The target was ribonuclease VapC32 from Mycobacterium tuberculosis.

Target sequence: MILVDTSVWIEHLRAADARLVELLGDDEAGCHPLVIEELALGSIKQRDVVLDLLANLYQFPVVTHDEVLRLVGRRRLWGRGLGAVDANLLGSVALVGGARLWTRDKRLKAACAESGVALAEEVS

Starting minibinder: SELARLRRKLRRLQQELRANFTLYIDANKDGSEGAKKEAARVVERLKELLAQFDQAKKEVAAAEARQ

Predicted starting complex, target first:
């Protein structure tokens, strides 16, 4: 299961990404409640339909406030330009066995590499 | 069984949702009148599938609770 972050969804909604189409067809693409919230704040054509489609995917668990704060401290995620949603996604992927994170954000990629959270392969 | 039948229905609807989502995105990248008409058709199909999927989820949940 691959958690697809906001940055990847935005690009996919603009022009279909062939890798994401493949993952969706294989039922290996997951979403996150906080990613849906971020997308809902943007300008989306047919927003109700699109948001319902995203909610139809596998939903990664939301990490609690206290768990996020513990993760940020333990993994030294502070002071790196990460947002609160980014930190939650890192924790969420770690909770799902064999899960990987797919992001276009270089800061979130670096945090994954340093934290031992697996990244999805971007080029395949 | 009833539960197995309902789970198969849910899986079929999920696959149709995935396929039509891709069709919607592809239709939206082209601004032609044909593409706009296709996108509108696909949106209507997606609305129908989402309603059917939501109902099928409720049926599966009810059947699971009875086991």
């Amino acid at each position: 299961m691959i958690l697809v972050d906001t940055s990847v969804w935005i690009e996919h909604l603009r022009a279909a990404d062939a890798r994401l189409v493949e993952l969706l067809g294989d039922d290996e693409a997951g979403c996150h409640p906080l990613v849906i919230e971020e997308l809902a704040l943007g300008s989306i054509k047919q927003r109700d339909v699109v948001l319902d489609l995203l909610a139809n995917l596998y939903q990664f668990p939301v990490v609690t406030h206290d768990e996020v704060l513990r993760l940020v401290g333990r993994r030294r995620l502070w002071g790196r330009g990460l947002g609160a949603v980014d930190a939650n996604l890192l924790g969420s992927v770690a909770l799902v066995g064999g899960a990987r994170l797919w992001t276009r954000d270089k800061r979130l990629k670096a945090a994954c590499a340093e934290s031992g959270v697996a990244l999805a392969e971007e080029v395949s | 069984s009833e539960l197995a039948r309902l789970r198969r229905k849910l899986r079929r609807l999920q696959q149709e949702l995935r396929a039509n989502f891709t069709l919607y995105i592809d239709a939206n990248k082209d601004g032609s009148e044909g593409a706009k008409k296709e996108a509108a058709r696909v949106v209507e199909r997606l609305k129908e599938l989402l309603a059917q999927f939501d109902q099928a989820k409720k049926e599966v949940a009810a059947a699971e609770a009875r086991q």

Structures and the effects of sequence changes were all predicted by computer, not measured.

## Variant 1

The starting design served as the first parent, the best design so far. T22I/V43Y changed binder residues touching target Val21 and Gln46, respectively. Predicted binding was greatly reduced. The binder could not be placed reliably, so contacts offered no explanation.

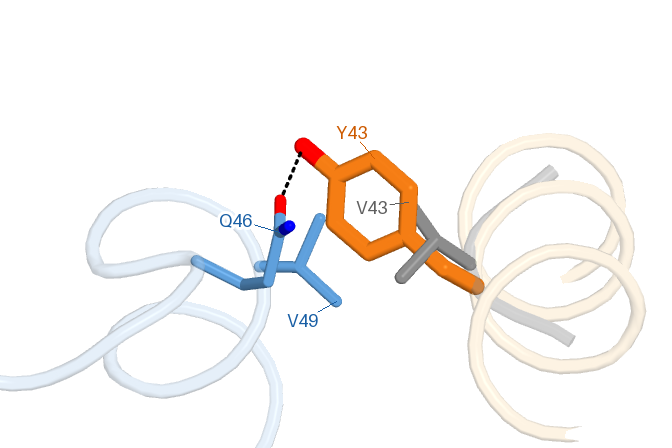
V43Y near target Gln46 and Val49, with the old side chain gray, the new one orange and target residues blue. The close-ups each come from a single predicted structure, whose polar contacts are dashed; the text counts only contacts that most of the models share.

## Variant 2

I25M/V43Q/L50R altered both binder helices. Ile25 had rested against target His12, Ala15 and Ala16, Val43 against Gln46, and Leu50 against Asp52 and Leu53. Computed binding went down sharply, leaving no dependable complex. Trading two nonpolar side chains for polar ones may have spoiled the packing.

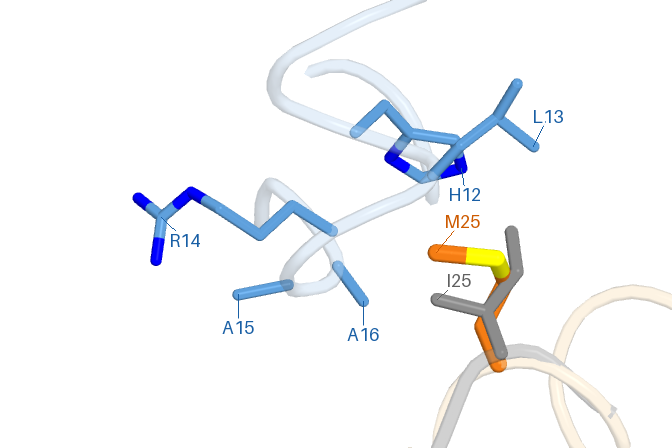
I25M, overlaid on the parent's pose, beside target residues His12 through Ala16.

## Variant 3

Before Q14R/D26I/K47L, binder Gln14 and Asp26 only grazed target Asp27 and Ala16, while binder Lys47 lay against target Val49. The variant ranked far worse. Its position on the target was uncertain, as was the cause.

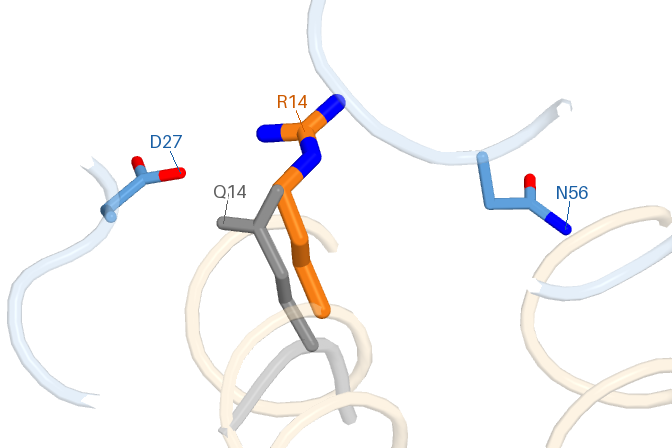
Q14R near target Asp27 and Asn56.

## Variant 4

I25T/L46W/F53E replaced the isoleucine beside target His12, Ala15 and Ala16, the leucine on target Val49 and Leu53, and the phenylalanine on target Asn56. The combination was expected to reduce affinity greatly. No reliable binding mode emerged, possibly because threonine and glutamate offered less hydrophobic surface.

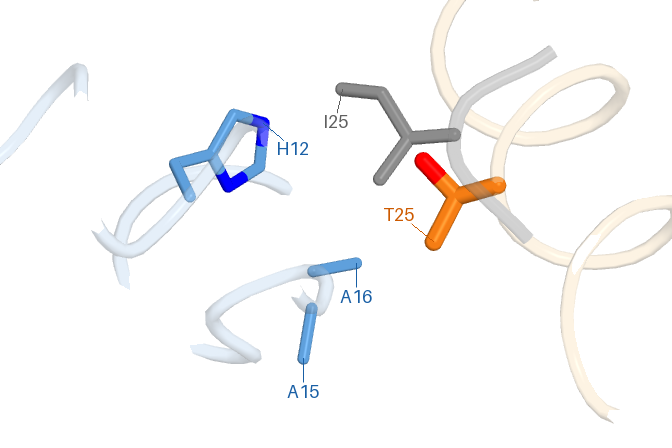
I25T, overlaid on the parent's pose, with target His12, Ala15 and Ala16.

## Variant 5

Next came F21L/Y24V/L46W. Binder Phe21 had contacted target Leu13, Leu53 and Leu54; binder Tyr24 had touched target Gln46 and hydrogen-bonded to the Lys45 backbone; binder Leu46 had met target Val49 and Leu53. Predicted binding fell steeply, and the complex became uncertain. Removing two rings while adding a larger one elsewhere may have disrupted the fit.

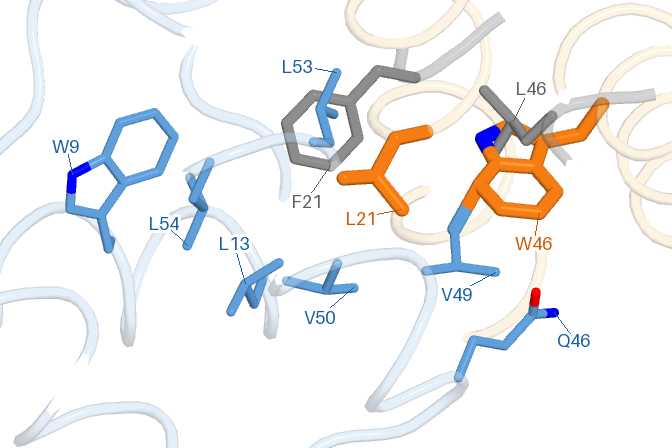
F21L/L46W among target residues including Leu13, Val49, Leu53 and Leu54.

## Variant 6

R18W replaced a first-helix arginine that lay against target Leu24 and Leu57, formed a salt bridge with Asp27 and hydrogen-bonded to Asn56. Predicted binding was greatly improved, and this became the parent.

Trp18 gave up both polar interactions but reached target Leu53 alongside Leu24 and Leu57. Binder Leu17 also met target Leu53, and binder Lys57 hydrogen-bonded to target Asn56, while binder Tyr24 lost its backbone bond. A broad ring probably suited this leucine patch better than a charged group, since covering nonpolar surface often contributes more than an exposed salt bridge.

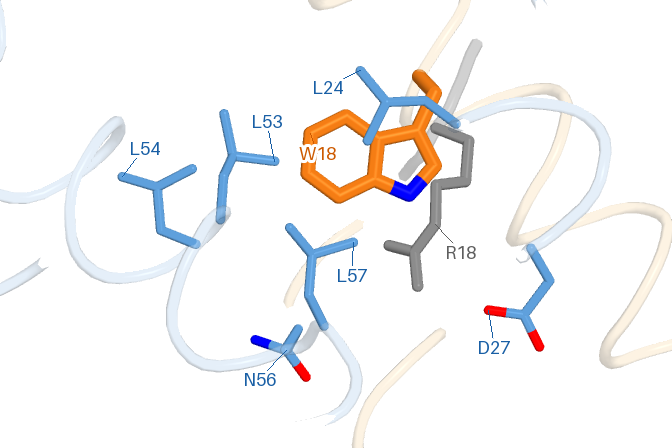
R18W with target Leu24, Asp27, Leu53, Leu54, Asn56 and Leu57.

## Variant 7

Y24F/K29Y/K47G changed residues touching target Gln46, Ala15 and Val49, respectively. It ranked far below the new parent. Both rings kept their predecessors' partners, but Gly47 made no lasting contact. Glycine lacks a side chain and destabilizes helices, making it a plausible, though unisolated, cause.

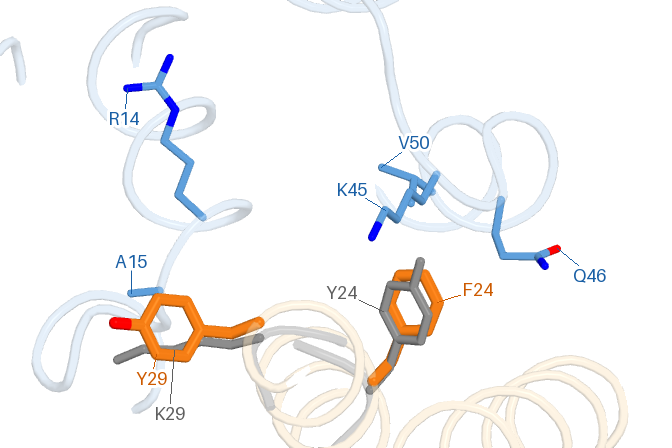
Y24F/K29Y near target Arg14, Ala15, Lys45, Gln46 and Val50.

## Variant 8

L46I reshaped the second-helix side chain facing target Val49 and Leu53. Predicted binding was essentially unchanged, and the parent stayed. Isoleucine kept both contacts, suggesting that this site tolerated different branching at the same size and hydrophobicity.

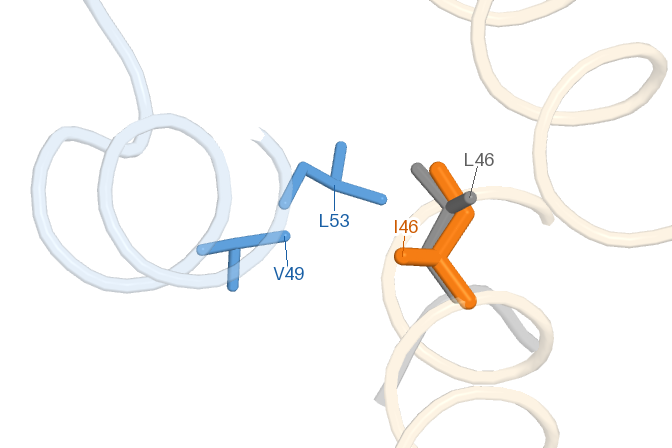
L46I beside target Val49 and Leu53.

## Variant 9

V43H/D54Y replaced the valine against target Gln46 and an aspartate just brushing target Asn56. Computed binding dropped heavily, with no trustworthy placement. As in variant 1, a ring at binder position 43 may have fitted poorly, but neither variant tested that alone.

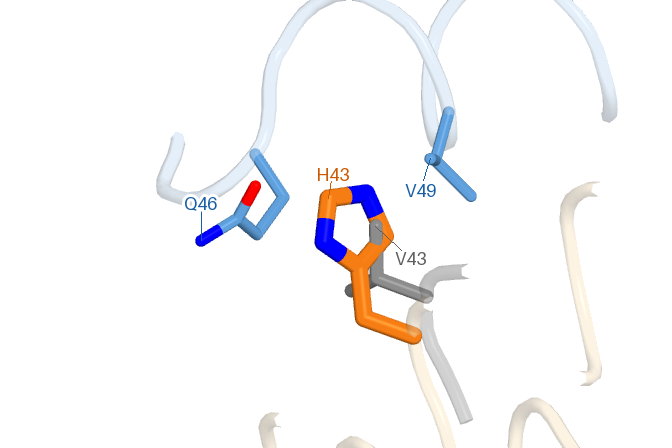
V43H beside target Gln46 and Val49.

## Variant 10

R41K/R45K exchanged two second-helix arginines that had no consistent target contact. The variant ranked about level with the parent and was not kept. The lysines also stayed clear of the target, and preserving charge away from the interface presumably changed little.

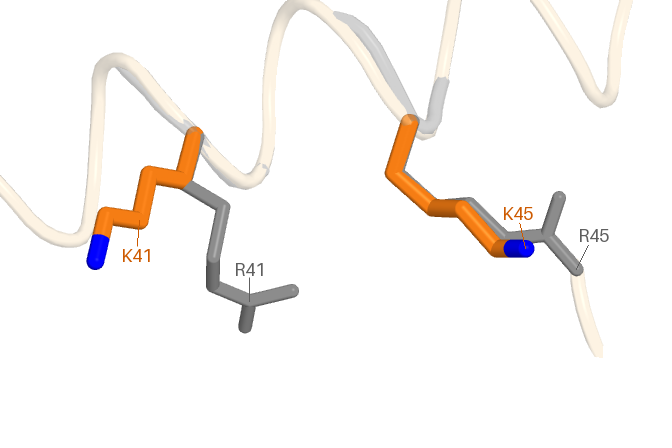
R41K/R45K, with no target residue close enough to draw.

## Variant 11

L50V shortened the side chain lying against target Asp52 and Leu53. Predicted binding was reduced. Val50 only skimmed target Leu53 and Asn56, and a new hydrogen bond from binder Gln14 to target Asp27 did not compensate. Valine probably lacked the reach to fill this site.

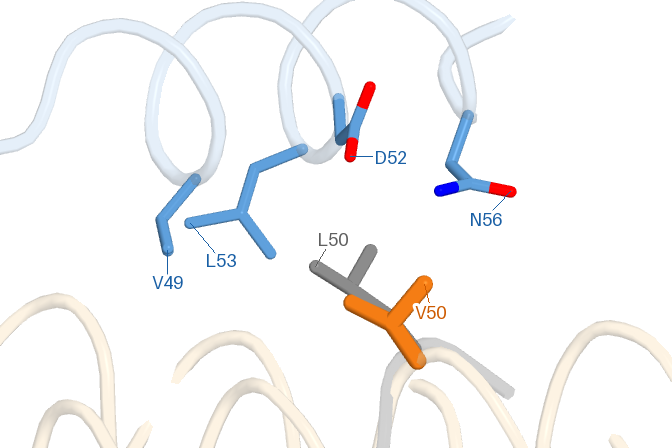
L50V near target Val49, Asp52, Leu53 and Asn56.

## Variant 12

I25M/D26H/F53W replaced the isoleucine against target His12, Leu13, Ala15 and Ala16, the aspartate grazing Ala16, and the phenylalanine on Asn56. A large loss of affinity was predicted. Met25 missed target Ala15, His26 made no stable contact, and Trp53 retained target Asn56. Binder Lys29 and Leu46 lost target Ala15 and Leu53, respectively, so the new shapes may have shifted the binder unfavorably despite contacts gained elsewhere.

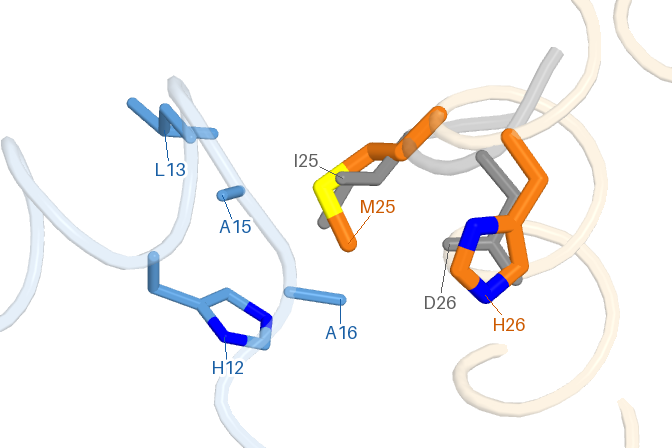
I25M/D26H with target His12, Leu13, Ala15 and Ala16.

## Variant 13

Y24L/D30A changed the tyrosine against target Gln46 and an aspartate without a steady target partner. Computed binding went up, making this the parent.

Binder Leu24 retained the Gln46 contact. Binder Phe21 gained target His12, Leu24 and Val50, although binder Lys47 lost target Val49. The smaller leucine may have let the first helix settle more snugly, or alanine may have stabilized that helix; their contributions were not separated.

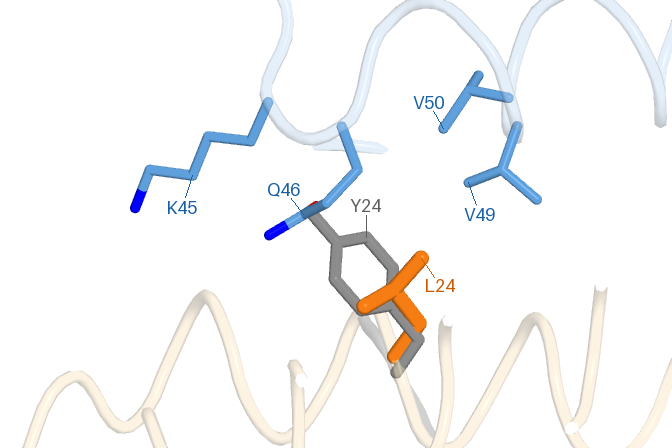
Y24L near target Lys45, Gln46, Val49 and Val50.

## Variant 14

L24F put a ring back where binder Leu24 touched target Gln46. This was expected to reduce affinity. Phe24 reached target Lys45, Gln46 and Val50, but binder Phe21 lost target His12 and Leu24, and binder Asn28 lost its hydrogen bond to target Gln46. The larger residue apparently gained contacts at its neighbors' expense.

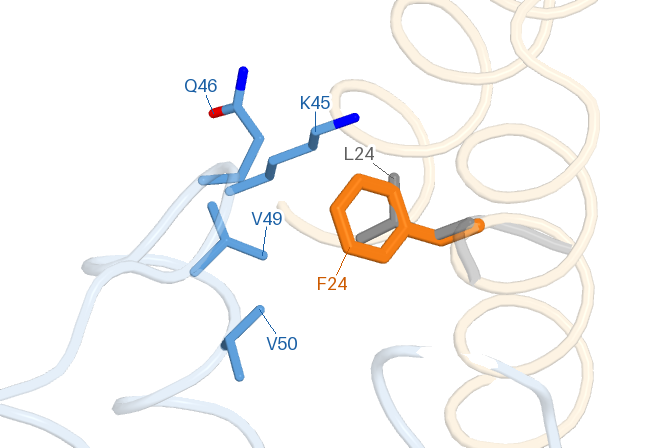
L24F near target Lys45, Gln46, Val49 and Val50.

## Variant 15

Q14H/L17M/W18Y altered three first-helix neighbors. Gln14 had touched target Asp27 and hydrogen-bonded to the target Leu24 backbone, Leu17 had met target Leu53, and Trp18 had covered target Leu24, Leu53 and Leu57. The variant ranked better and became the parent.

All those contacts survived, and Tyr18 added a hydrogen bond to the target Leu53 backbone. Binder Lys47 regained target Val49, while binder Phe21 lost target His12 and Leu24. Tyrosine's pairing of a ring with a hydroxyl could explain the gain, though no replacement was isolated.

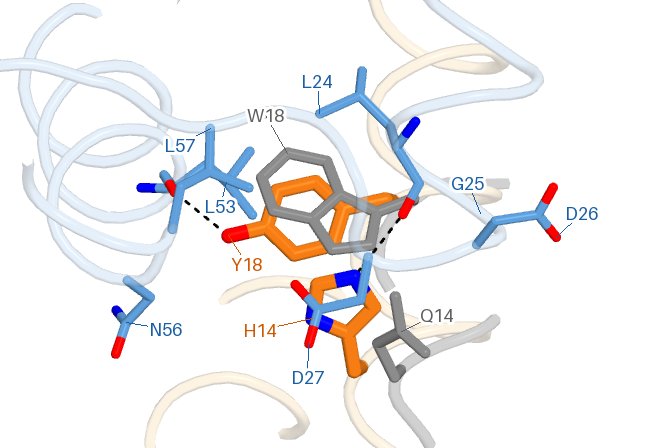
Q14H/W18Y among target residues including Leu24, Asp27, Leu53 and Leu57.

## Variant 16

T22E introduced a charge where threonine touched target Val21. Computed binding held roughly steady, and the parent was retained. Glu22 still met Val21, perhaps through its carbon stem while its charged tip stayed in water.

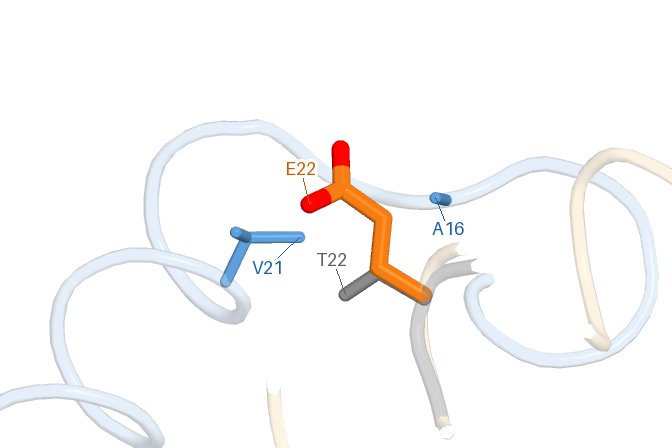
T22E beside target Ala16 and Val21.

## Variant 17

Y18E/K29D/V43L replaced the tyrosine on the target's leucine patch, the lysine on target Ala15 and the valine on target Gln46. Predicted binding declined. Asp29 and Leu43 kept those partners, with Leu43 adding target Val49, but Glu18 retained only target Leu24. Binder positions 14 and 18 both lost their hydrogen bonds to the target backbone. Charge again seemed a poor match for the leucine patch, although the other replacements could have contributed.

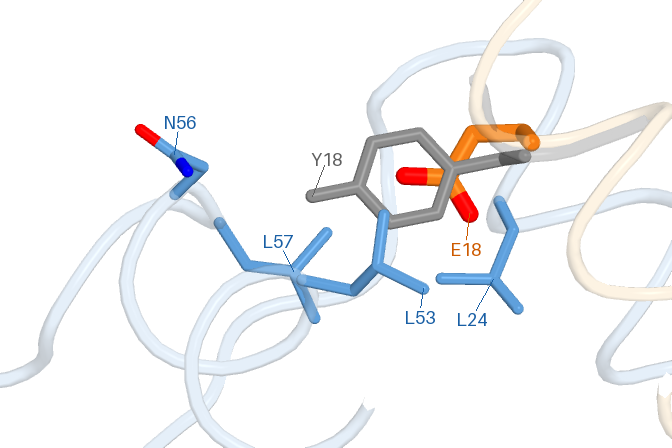
Y18E with target Leu24, Leu53, Asn56 and Leu57.

## Variant 18

L24G/I25W/K29W changed the leucine on target Gln46, the isoleucine against target His12, Leu13, Ala15 and Ala16, and the lysine on Ala15. Computed binding went down greatly. Gly24 made no persistent contact, Trp25 met target Leu13, Gln46 and Val50, and Trp29 turned to target Lys45. Binder Asn28 lost target Lys45 and Gln46. The tryptophans may have been too bulky for the target's alanine loop, and glycine may have loosened the helix.

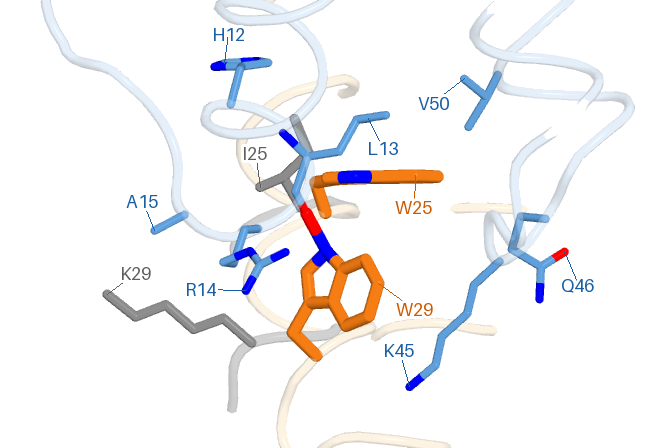
I25W/K29W among target residues including Leu13, Ala15, Lys45, Gln46 and Val50.

## The overall picture

Variant 15 was the best design, ranking far above the start and carrying Q14H/L17M/R18Y/Y24L/D30A.

Final sequence: SELARLRRKLRRLHQEMYANFTLLIDANKAGSEGAKKEAARVVERLKELLAQFDQAKKEVAAAEARQ

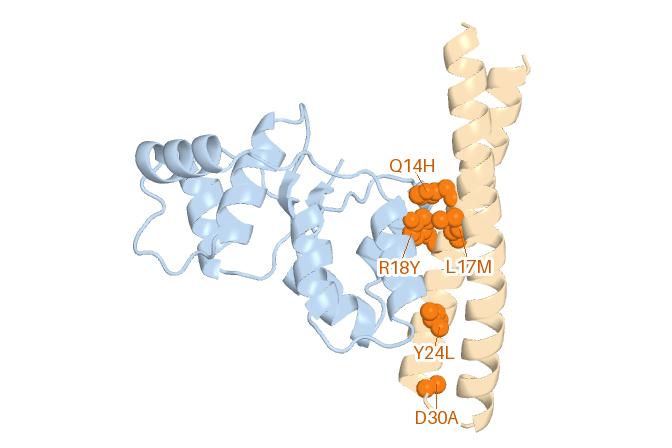
The final complex, with the target pale blue, the binder pale orange and side chains differing from the start as orange spheres.

The predictions favored a largely hydrophobic face spanning two binder helices. The clearest preference was for an aromatic residue at binder position 18, covering target Leu24, Leu53 and Leu57. At binder position 24, leucine was preferred to phenylalanine. The best design also kept Phe21 against target Leu13, Val50 and Leu53, and Ile25 beside the target's alanine loop, though these were only varied in combination. Binder His14, Tyr18, Asn28 and Lys57 supplied hydrogen bonds.

On the second helix, the predictions favored leucine over valine at position 50 and accepted leucine or isoleucine at 46. Binder Val43, Lys47 and Phe53 stayed in place, with less direct support. Elsewhere on the binder, position 22 tolerated glutamate, and 41 and 45 tolerated lysine.

The predictions argued against charge on the leucine patch and, more tentatively, against glycine in the contacting helices, rings at binder position 43, and replacing binder Ile25 with a longer, bulkier or polar side chain.